A glutamate on a beta strand, with an arginine close by, is the most distinctive feature of this site on HypA, a bacterial hydrogenase maturation factor. The binder is an antibody Fv.

Target sequence: MHEMSIAQSIVDIVEKEMASHGVEQLKAVNISVGKWAAVVPEQLAFCFSMLTADTNMAGATLSIREVPLGYTCSGCGAEFTAGEMSIVCPRCGDTHIDLTSGRELSIESIEVAD

Starting design: VH: QVQLQESGPGLVKPSETLSLTCTVSGGGASVGKGSWGWIRQPPGKGLEWIGSIYKGGITYYNPSLKSRVTISVDTSKNQFSLKMNSMTAADTAVYYCARLQRFISLSGPPYTEVTFKYWGQGTLVTVSS VL: QSALTQPPSVSGAPGQRVAISCTGSSAYIGPDNSVHWYQQLPRTAPKLLIYGNKLRRSGVPDRFSGSQSGTSASLVITGLQPEDEADYFCQSYNDSTGRNVFGTGTKVTVL

Modelled complex:
Amino acid sequence: MHEMSIAQSIVDIVEKEMASHGVEQLKAVNISVGKWAAVVPEQLAFCFSMLTADTNMAGATLSIREVPLGYTCSGCGAEFTAGEMSIVCPRCGDTHIDLTSGRELSIESIEVAD
Amino acid sequence: QVQLQESGPGLVKPSETLSLTCTVSGGGASVGKGSWGWIRQPPGKGLEWIGSIYKGGITYYNPSLKSRVTISVDTSKNQFSLKMNSMTAADTAVYYCARLQRFISLSGPPYTEVTFKYWGQGTLVTVSS
Amino acid sequence: QSALTQPPSVSGAPGQRVAISCTGSSAYIGPDNSVHWYQQLPRTAPKLLIYGNKLRRSGVPDRFSGSQSGTSASLVITGLQPEDEADYFCQSYNDSTGRNVFGTGTKVTVL
């Protein structure tokens, strides 16, 4: 399962960082997920909870921040964001726009007990 | 949810020692399992970190207040305290106790961060003859 | 004297965007530091608003956002509302010294 594989990767990274910093209990994992990252946030959070249930991460929250679609116009260099797919630059009307953010899936931080 | 309550005298004479206590309650909180801090705010002015005590007893203090400050924990009463010697009029302020929240940033090379997530209501301490 | 400097005040009409800067030395704002933001309503304790540069505490509206670049950080309030009138403080932590510092504070006035 796509979300299960991603959740396992998150758990592996977090477990490694907990060990490196002597962390015994986890409170939360803060991640960013782009609107176009092809990830269902509820399913990811469920998979995370399943993988952590019998570990020193039990009860920790997977906190997800949605990253909106960000664009750069090839015509005028304008940078803008949108809640949905954009096909035209709002500054100059050019249709040559590049998606520059909104596909992220990254761990930003962990919150620790203590 | 964790709750913090400062207690102590509202009036202290110059050159005397301030002694404040913060009582920790709610959410099954144990003072011995957390990290705690003291912050003060002179009337109409900004926030000044006084010092912190971490789980295990390690303390850090604002260098500008060095040698005047001691922070300690009493697990039997679920409290932590601030003692500040040699008080002057410049020490008149609202004193806050707070619980620290540690987190580790992973967006680049890892580093540890600290915030003050839960605060007491504050208590005004006036230093006057 | 604070290691983190903020403008003393900013103002905006309802619905407008305001930005609060926080600048400091590389010991407190740099690649190995984050900036955290607190809102203090009149006669109340400060409340953690934004941490880790850009993470909102639970219950904080998305019109509040934060960022950091170089030795500077910014808190932005869009769609300014009357209840946003408060003092705002940045804070950072230096892990090598264990020291915390708060910014000089910014009063936000809603016109």
């Amino acid at each position: 399962m796509h979300e299960m594989s991603i959740a396992q990767s998150i758990v592996d990274i977090v477990e490694k960082e907990m060990a490196s910093h002597g962390v015994e209990q986890l409170k939360a994992v803060n991640i960013s997920v782009g609107k176009w990252a092809a990830v269902v946030p509820e399913q990811l959070a469920f998979c995370f909870s399943m993988l952590t249930a019998d570990t020193n991460m039990a009860g920790a929250t997977l906190s997800i921040r949605e990253v909106p679609l960000g664009y750069t116009c090839s015509g005028c260099g304008a940078e803008f964001t949108a809640g949905e797919m954009s096909i035209v630059c709002p500054r100059c009307g050019d249709t040559h726009i590049d998606l520059t953010s909104g596909r992220e899936l990254s761990i930003e931080s962990i919150e620790v007990a203590d | 949810q964790v709750q913090l309550q400062e207690s102590g005298p509202g009036l202290v004479k110059p050159s005397e020692t301030l002694s404040l206590t913060c009582t920790v309650s709610g959410g099954g909180a144990s003072v011995g399992k957390g990290s705690w801090g003291w912050i003060r705010q002179p009337p109409g002015k900004g926030l000044e970190w006084i010092g912190s005590i971490y789980k295990g007893g390690i303390t850090y203090y604002n260098p500008s207040l060095k040698s005047r400050v001691t922070i300690s924990v009493d697990t039997s009463k679920n409290q932590f305290s601030l003692k500040m010697n040699s008080m002057t009029a410049a020490d008149t302020a609202v004193y806050y106790c707070a619980r620290l929240q540690r987190f580790i940033s992973l967006s680049g090379p890892p580093y540890t961060e600290v915030t003050f997530k839960y605060w007491g209501q504050g208590t005004l301490v006036t230093v006057s003859s | 004297q604070s290691a983190l400097t903020q403008p003393p005040s900013v103002s905006g009409a309802p619905g407008q965007r305001v930005a609060i800067s926080c600048t400091g030395s590389s010991a407190y704002i740099g690649p190995d530091n984050s900036v955290h933001w607190y809102q203090q309503l009149p006669r109340t304790a400060p409340k953690l608003l934004i941490y880790g540069n850009k993470l909102r505490r639970s219950g904080v509206p998305d019109r509040f956002s934060g960022s950091q670049s170089g030795t500077s950080a910014s808190l932005v309030i869009t769609g300014l509302q009357p209840e946003d009138e408060a003092d705002y403080f940045c804070q950072s932590y230096n892990d090598s010294t264990g020291r915390n510092v708060f910014g000089t504070g910014t009063k936000v006035t809603v016109l």

All structures here are computed, and every verdict on binding is a prediction from a modelled interface rather than a measurement. Numbering is sequential along each chain, not by an antibody scheme. Antibody residues are marked heavy or light, and the rest belong to HypA.

## Mutant 1: light Y51L/L55F

Light Tyr51 is in the framework and light Leu55 in CDR-L2. Neither has assignable contacts, because the starting design cannot be reliably placed on HypA. Light Y51L/L55F: a better predicted binder, and now the current lead.

Light Phe55 rests against Asn30, Ile31, Arg65 and Glu108, while light Leu51 only grazes Asn30 and Glu111. A ring spanning several strands plausibly anchors the pose, though either mutation could contribute.

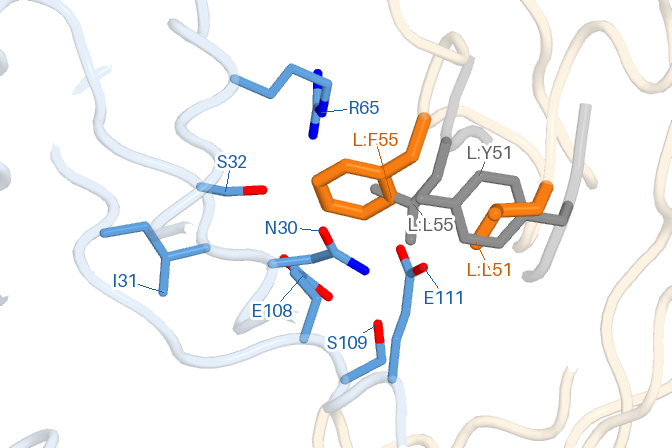
Light Y51L/L55F near Asn30, Ile31, Arg65, Glu108 and Glu111, with old side chains gray, new ones orange and target residues blue. Only one of the repeated predictions is pictured each time, with dashes for its possible hydrogen bonds; only those that persist from model to model count as bonds in the text.

## Mutant 2: light K54E

Light Lys54, in CDR-L2, forms a salt bridge with Glu108 but also lies against the positively charged Arg65. Binding-wise, the K54E variant is predicted to be impaired, so the lead stays.

No dependable pose emerges. An acid might suit Arg65, but it probably repels Glu108.

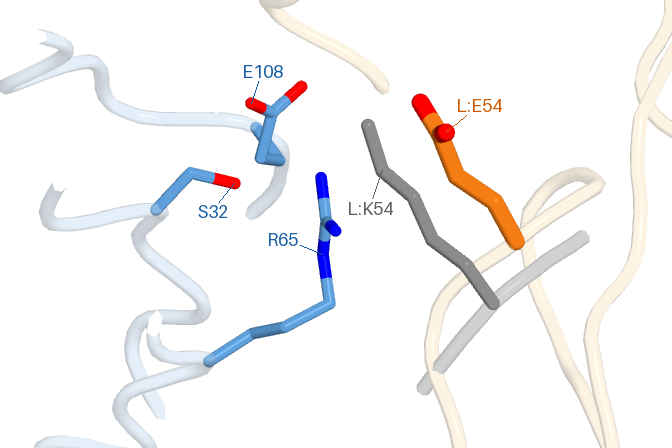
Light K54E beside Ser32, Arg65 and Glu108.

## Mutant 3: heavy L106F/S107V

In CDR-H3, heavy Leu106 touches Glu17 and Ile107, heavy Ser107 touches Glu108, and both make main-chain hydrogen bonds with Glu108. If the binder takes on L106F/S107V, its predicted engagement with HypA suffers, and the pair is dropped.

The model no longer settles on a placement. The larger ring may not fit between helix and strand, or the branched valine may distort the backbone pairing.

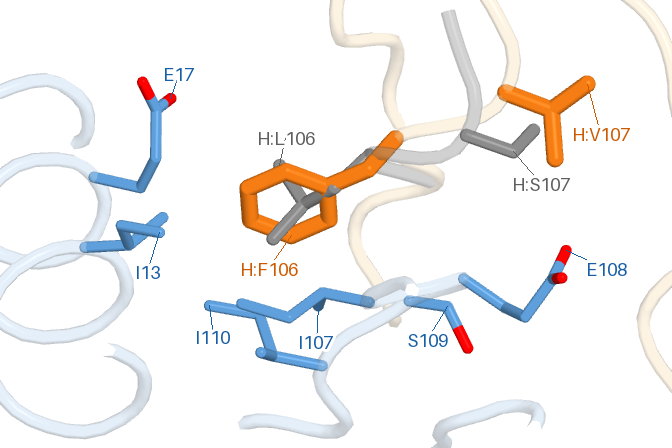
Heavy L106F/S107V near Ile13, Glu17, Ile107 and Glu108.

## Mutant 4: light K54Y

Tyrosine replaces light Lys54, which contacts Arg65 and pairs with Glu108. Predicted affinity after K54Y stands far above that of the current lead, and this mutant takes over.

Light Tyr54 lies against Arg65. Swapping charge repulsion for a ring that can stack on arginine likely outweighs the lost salt bridge. CDR-H3 also adjusts: heavy Gln101 hydrogen-bonds to Glu111, heavy Leu106 reaches Ile110 and heavy Pro110 meets His21, while heavy Gln101 and heavy Arg102 lose their bonds to the Val112 backbone.

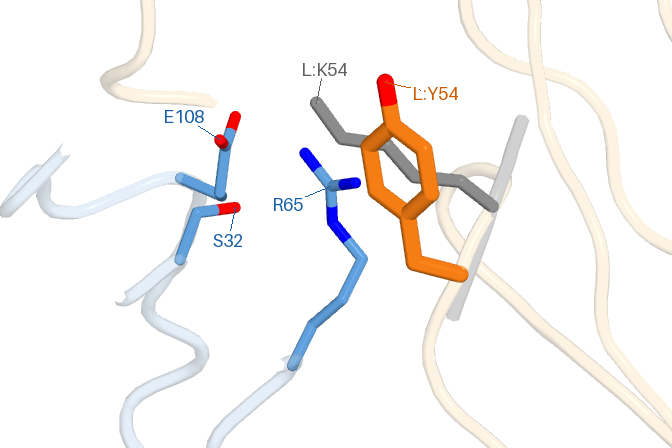
Light K54Y beside Ser32, Arg65 and Glu108.

## Mutant 5: heavy F103Y/light L51Y

Heavy Phe103, in CDR-H3, touches Ser109 and Glu111. Light Leu51, here reverting to its original tyrosine, touches Glu111. The variant looks like a better binder than the current lead in the model, and replaces it.

Heavy Tyr103 keeps the Glu111 contact, and light Tyr51 meets Asn30 with a hydrogen bond. Heavy Lys55 gains a bond to the Asp114 backbone, and heavy Gln101 switches its bond from Glu111 to Lys27. Heavy Leu106 leaves Ile110, and light Arg57 loses a salt bridge with Glu111. The new hydrogen bonds may explain the gain, but neither mutation can be credited alone.

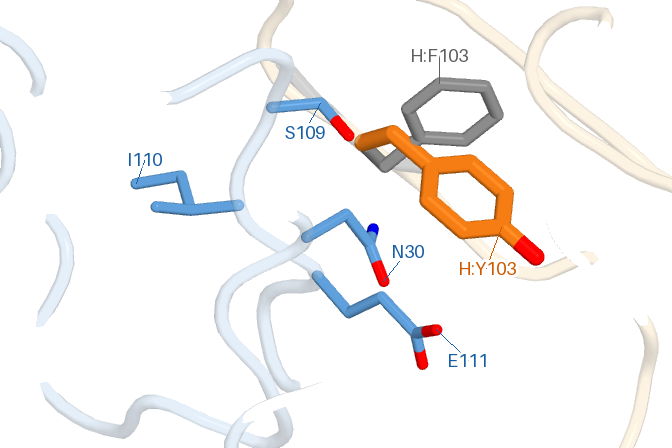
Heavy F103Y near Asn30, Ser109, Ile110 and Glu111.

## Mutant 6: light D32G/R99Y

Light Asp32 (CDR-L1) and light Arg99 (CDR-L3) have no consistent contact with HypA. D32G/R99Y makes predicted binding no different and is not kept.

The replacements make no lasting contact either, so both positions probably lie outside the interface.

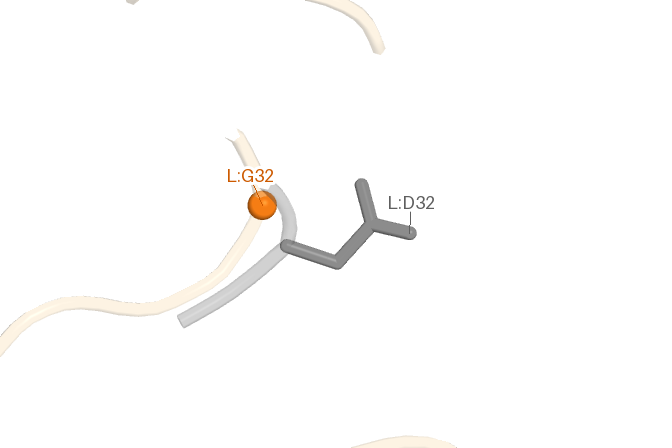
Light D32G, with no target residue close enough to draw.

## Mutant 7: heavy Y103K/light Y54D

Heavy Tyr103 rests on Glu111 and light Tyr54 on Arg65, and each receives a charge opposite to its partner's. Heavy Y103K/light Y54D: a far worse predicted binder, which is discarded.

The pose becomes uncertain. These spots may need ring packing more than charge pairing, and light Asp54 may repel Glu108, as suspected for glutamate there. The two effects cannot be separated.

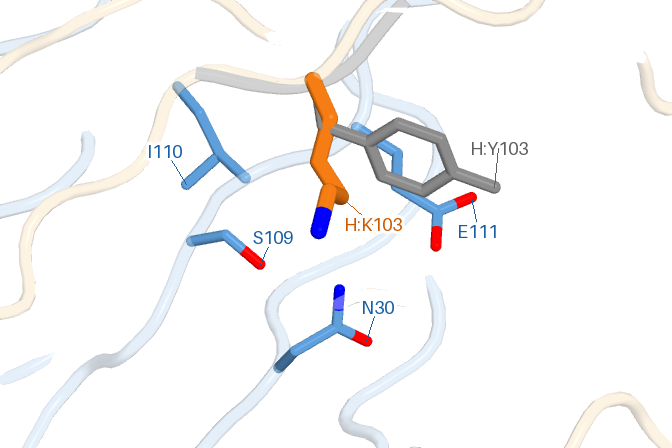
Heavy Y103K near Asn30, Ser109, Ile110 and Glu111.

## Mutant 8: heavy S107K/light N94D

Heavy Ser107 bonds backbone to backbone with Glu108, whereas light Asn94 (CDR-L3) has no regular partner. Binding-wise, the variant is essentially unchanged in the prediction, and the lead holds.

Heavy Lys107 leans on Glu108 without the backbone bond, perhaps an even trade. Light Asp94 stays unengaged.

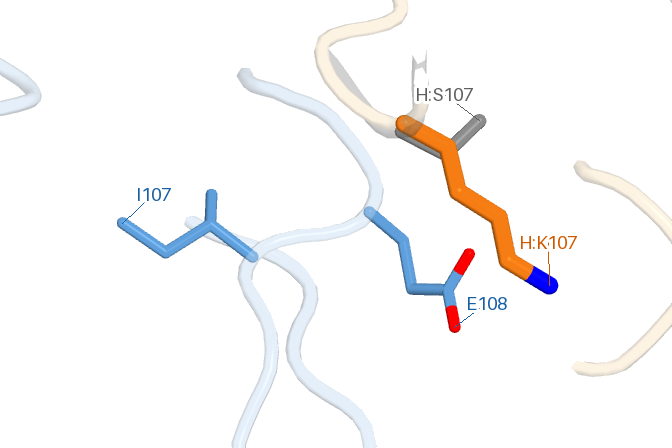
Heavy S107K beside Ile107 and Glu108.

## Mutant 9: heavy S107K/light N33S

Heavy Ser107, on Glu108, now changes along with light Asn33, a CDR-L1 residue lacking stable target contacts. If the binder takes on this pair, its engagement is expected to be preserved. Neither mutation is adopted.

The lysine only brushes Ile107 and Glu108, and light Ser33 finds no partner. This suggests the old backbone bond is dispensable.

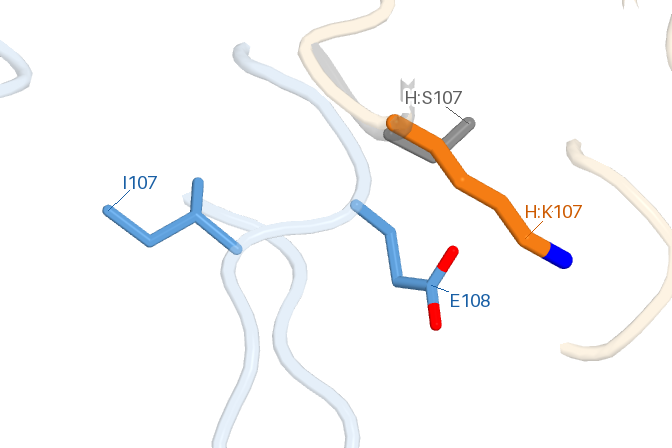
Heavy S107K with Ile107 and Glu108.

## Mutant 10: heavy S107K/V114N

Both positions are in CDR-H3, where heavy Ser107 contacts Glu108 and heavy Val114 has no persistent target contact. Computed affinity after S107K/V114N stands level with that of the current lead, which remains.

Heavy Lys107 forms a salt bridge with Glu108, while heavy Asn114 adds no contact. A surface salt bridge may do little more than repay the cost of displacing water.

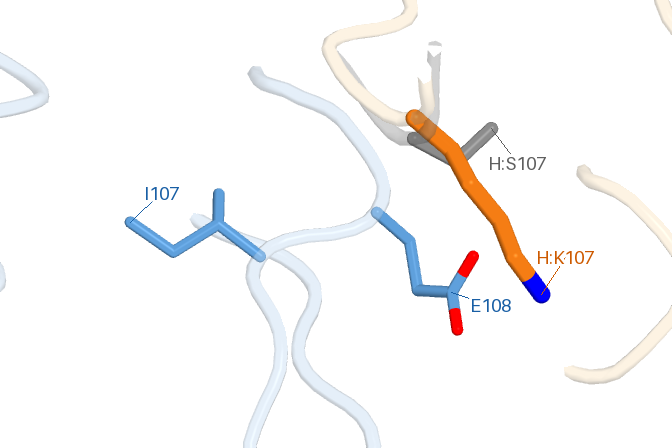
Heavy S107K next to Ile107 and Glu108.

## Mutant 11: heavy Y103N/light F55L

Heavy Tyr103 touches Glu111, and light Phe55 covers Asn30, Ile31, Ser63, Arg65 and Glu108. In the model, this variant looks like a worse binder than the current lead and is set aside.

Heavy Asn103 still touches Glu111, but light Leu55 reaches only Asn30. Light Tyr54 gains a hydrogen bond to Glu108, while heavy Lys55 lets go of Asp114 and heavy Pro110 of His21. The smaller footprint at light 55 is a plausible cause, though the heavy mutation may share the blame.

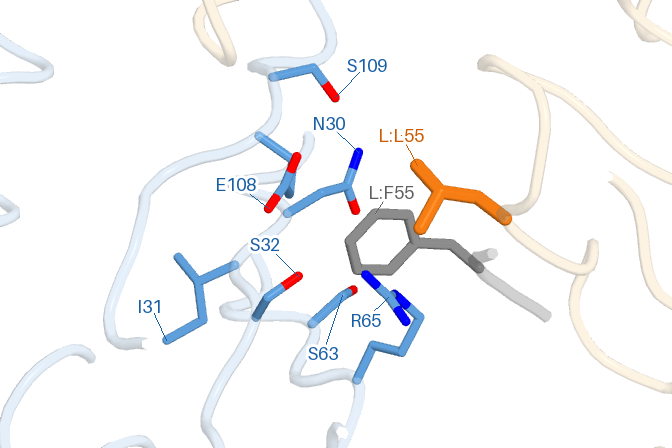
Light F55L near Asn30, Ile31, Ser63, Arg65 and Glu108.

## Mutant 12: heavy S107R

Arginine replaces heavy Ser107, a backbone partner of Glu108. S107R makes modelled binding no different, so serine stays.

Heavy Arg107 lies against Glu108 and forms a salt bridge, without the backbone bond. Charge pairing here again seems to bring little net benefit.

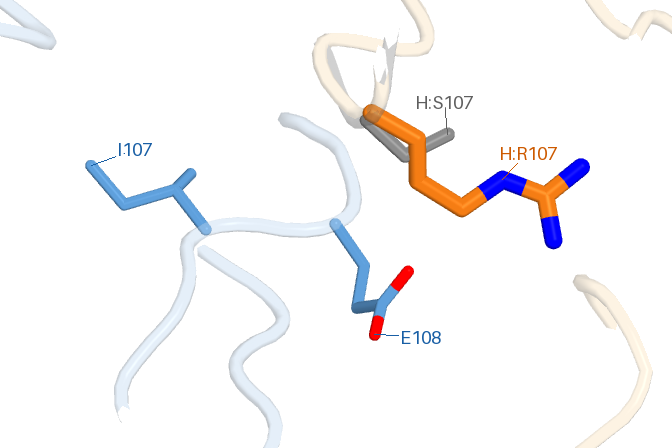
Heavy S107R beside Ile107 and Glu108.

## Mutant 13: heavy A29G/S107K

Heavy Ala29 (CDR-H1) has no sustained contact with HypA, while heavy Ser107 sits on Glu108. A29G/S107K: no real change in predicted binding, and no change of lead.

Heavy Gly29 remains unengaged, and the lysine merely skims Ile107 and Glu108, apparently adding little.

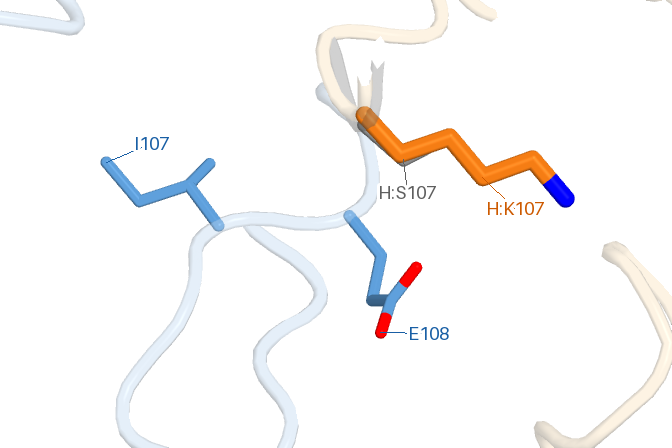
Heavy S107K near Ile107 and Glu108.

## Mutant 14: heavy Y54P/S107K

Heavy Tyr54, in CDR-H2, has no regular target contact, and heavy Ser107 has its backbone bond to Glu108. Binding-wise, the Y54P/S107K variant is predicted to be improved, and it becomes the current lead.

Heavy Lys107 forms a salt bridge with Glu108, and heavy Pro54 has no partner on HypA. The contacts don't explain the gain, since the same bridge brings none in mutant 10. Proline might shape CDR-H2 beside heavy Lys55, but it is never tested alone.

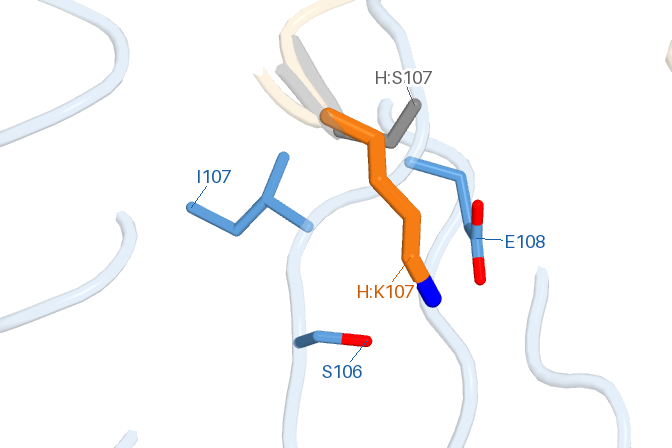
Heavy S107K with Ser106, Ile107 and Glu108.

## Mutant 15: light R99Y

Light Arg99, in CDR-L3, makes no lasting contact with HypA. If the binder takes on R99Y, its engagement is predicted to be preserved, and the lead is unaltered.

The tyrosine finds no partner either, presumably because it is too far away.

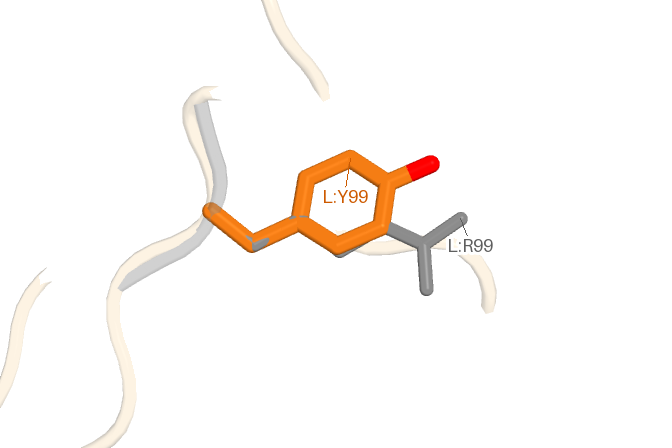
Light R99Y, with no target residue near enough to show.

## Mutant 16: heavy A29G/light N100Y

Neither heavy Ala29 (CDR-H1) nor light Asn100 (CDR-L3) consistently touches HypA. Expected affinity after the pair stands level with that of the current lead, so it is not carried forward.

Both new residues stay out of the interface, which likely accounts for the result.

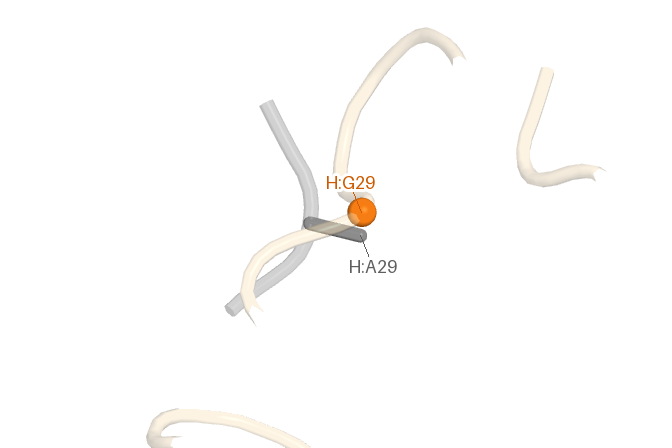
Heavy A29G, with no target residue within drawing range.

## What the predictions favor

The best design is mutant 14, carrying heavy Y54P/F103Y/S107K and light K54Y/L55F. It is predicted to bind far better than the start, with a confidently modelled interface.

Final design: VH: QVQLQESGPGLVKPSETLSLTCTVSGGGASVGKGSWGWIRQPPGKGLEWIGSIPKGGITYYNPSLKSRVTISVDTSKNQFSLKMNSMTAADTAVYYCARLQRYISLKGPPYTEVTFKYWGQGTLVTVSS VL: QSALTQPPSVSGAPGQRVAISCTGSSAYIGPDNSVHWYQQLPRTAPKLLIYGNYFRRSGVPDRFSGSQSGTSASLVITGLQPEDEADYFCQSYNDSTGRNVFGTGTKVTVL

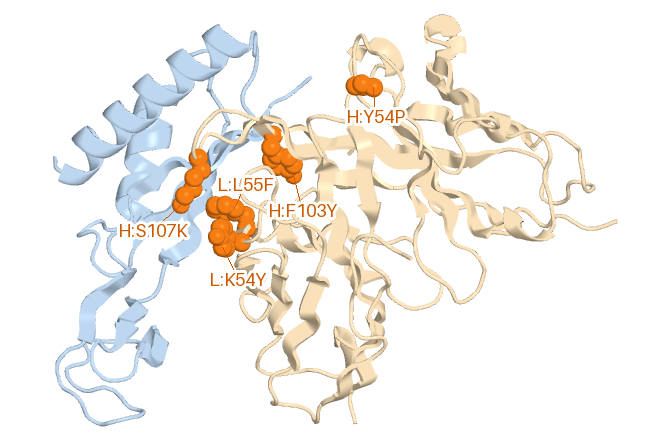
The whole final complex, with HypA pale blue, the binder pale orange and side chains that differ from the start as orange spheres.

On the light chain, the predictions favor aromatic rings against HypA's strands. The clearest case is light Tyr54 on Arg65. Light Phe55 across Asn30, Ile31, Arg65 and Glu108, and light Tyr51 bonded to Asn30, are supported only by paired mutations.

On the heavy chain, CDR-H3 runs along the strand from Glu108 to Val112, held by backbone bonds from heavy Arg102, Ile104 and Leu106. The favored design has aliphatic side chains at heavy 104 and 106 facing His21 and Glu17, and tyrosine at heavy 103 over Glu111. Basic residues meet the nearby acids, with heavy Lys55 and Arg102 at Asp114 and heavy Lys117 at Glu111. Heavy 107 accepts serine, lysine or arginine.

The predictions argue against an acid at light 54 and against trading the interface rings for small or charged residues. They also disfavor phenylalanine and valine together at heavy 106 and 107, and offer little for the mutations tried in CDR-H1, CDR-L1 and CDR-L3.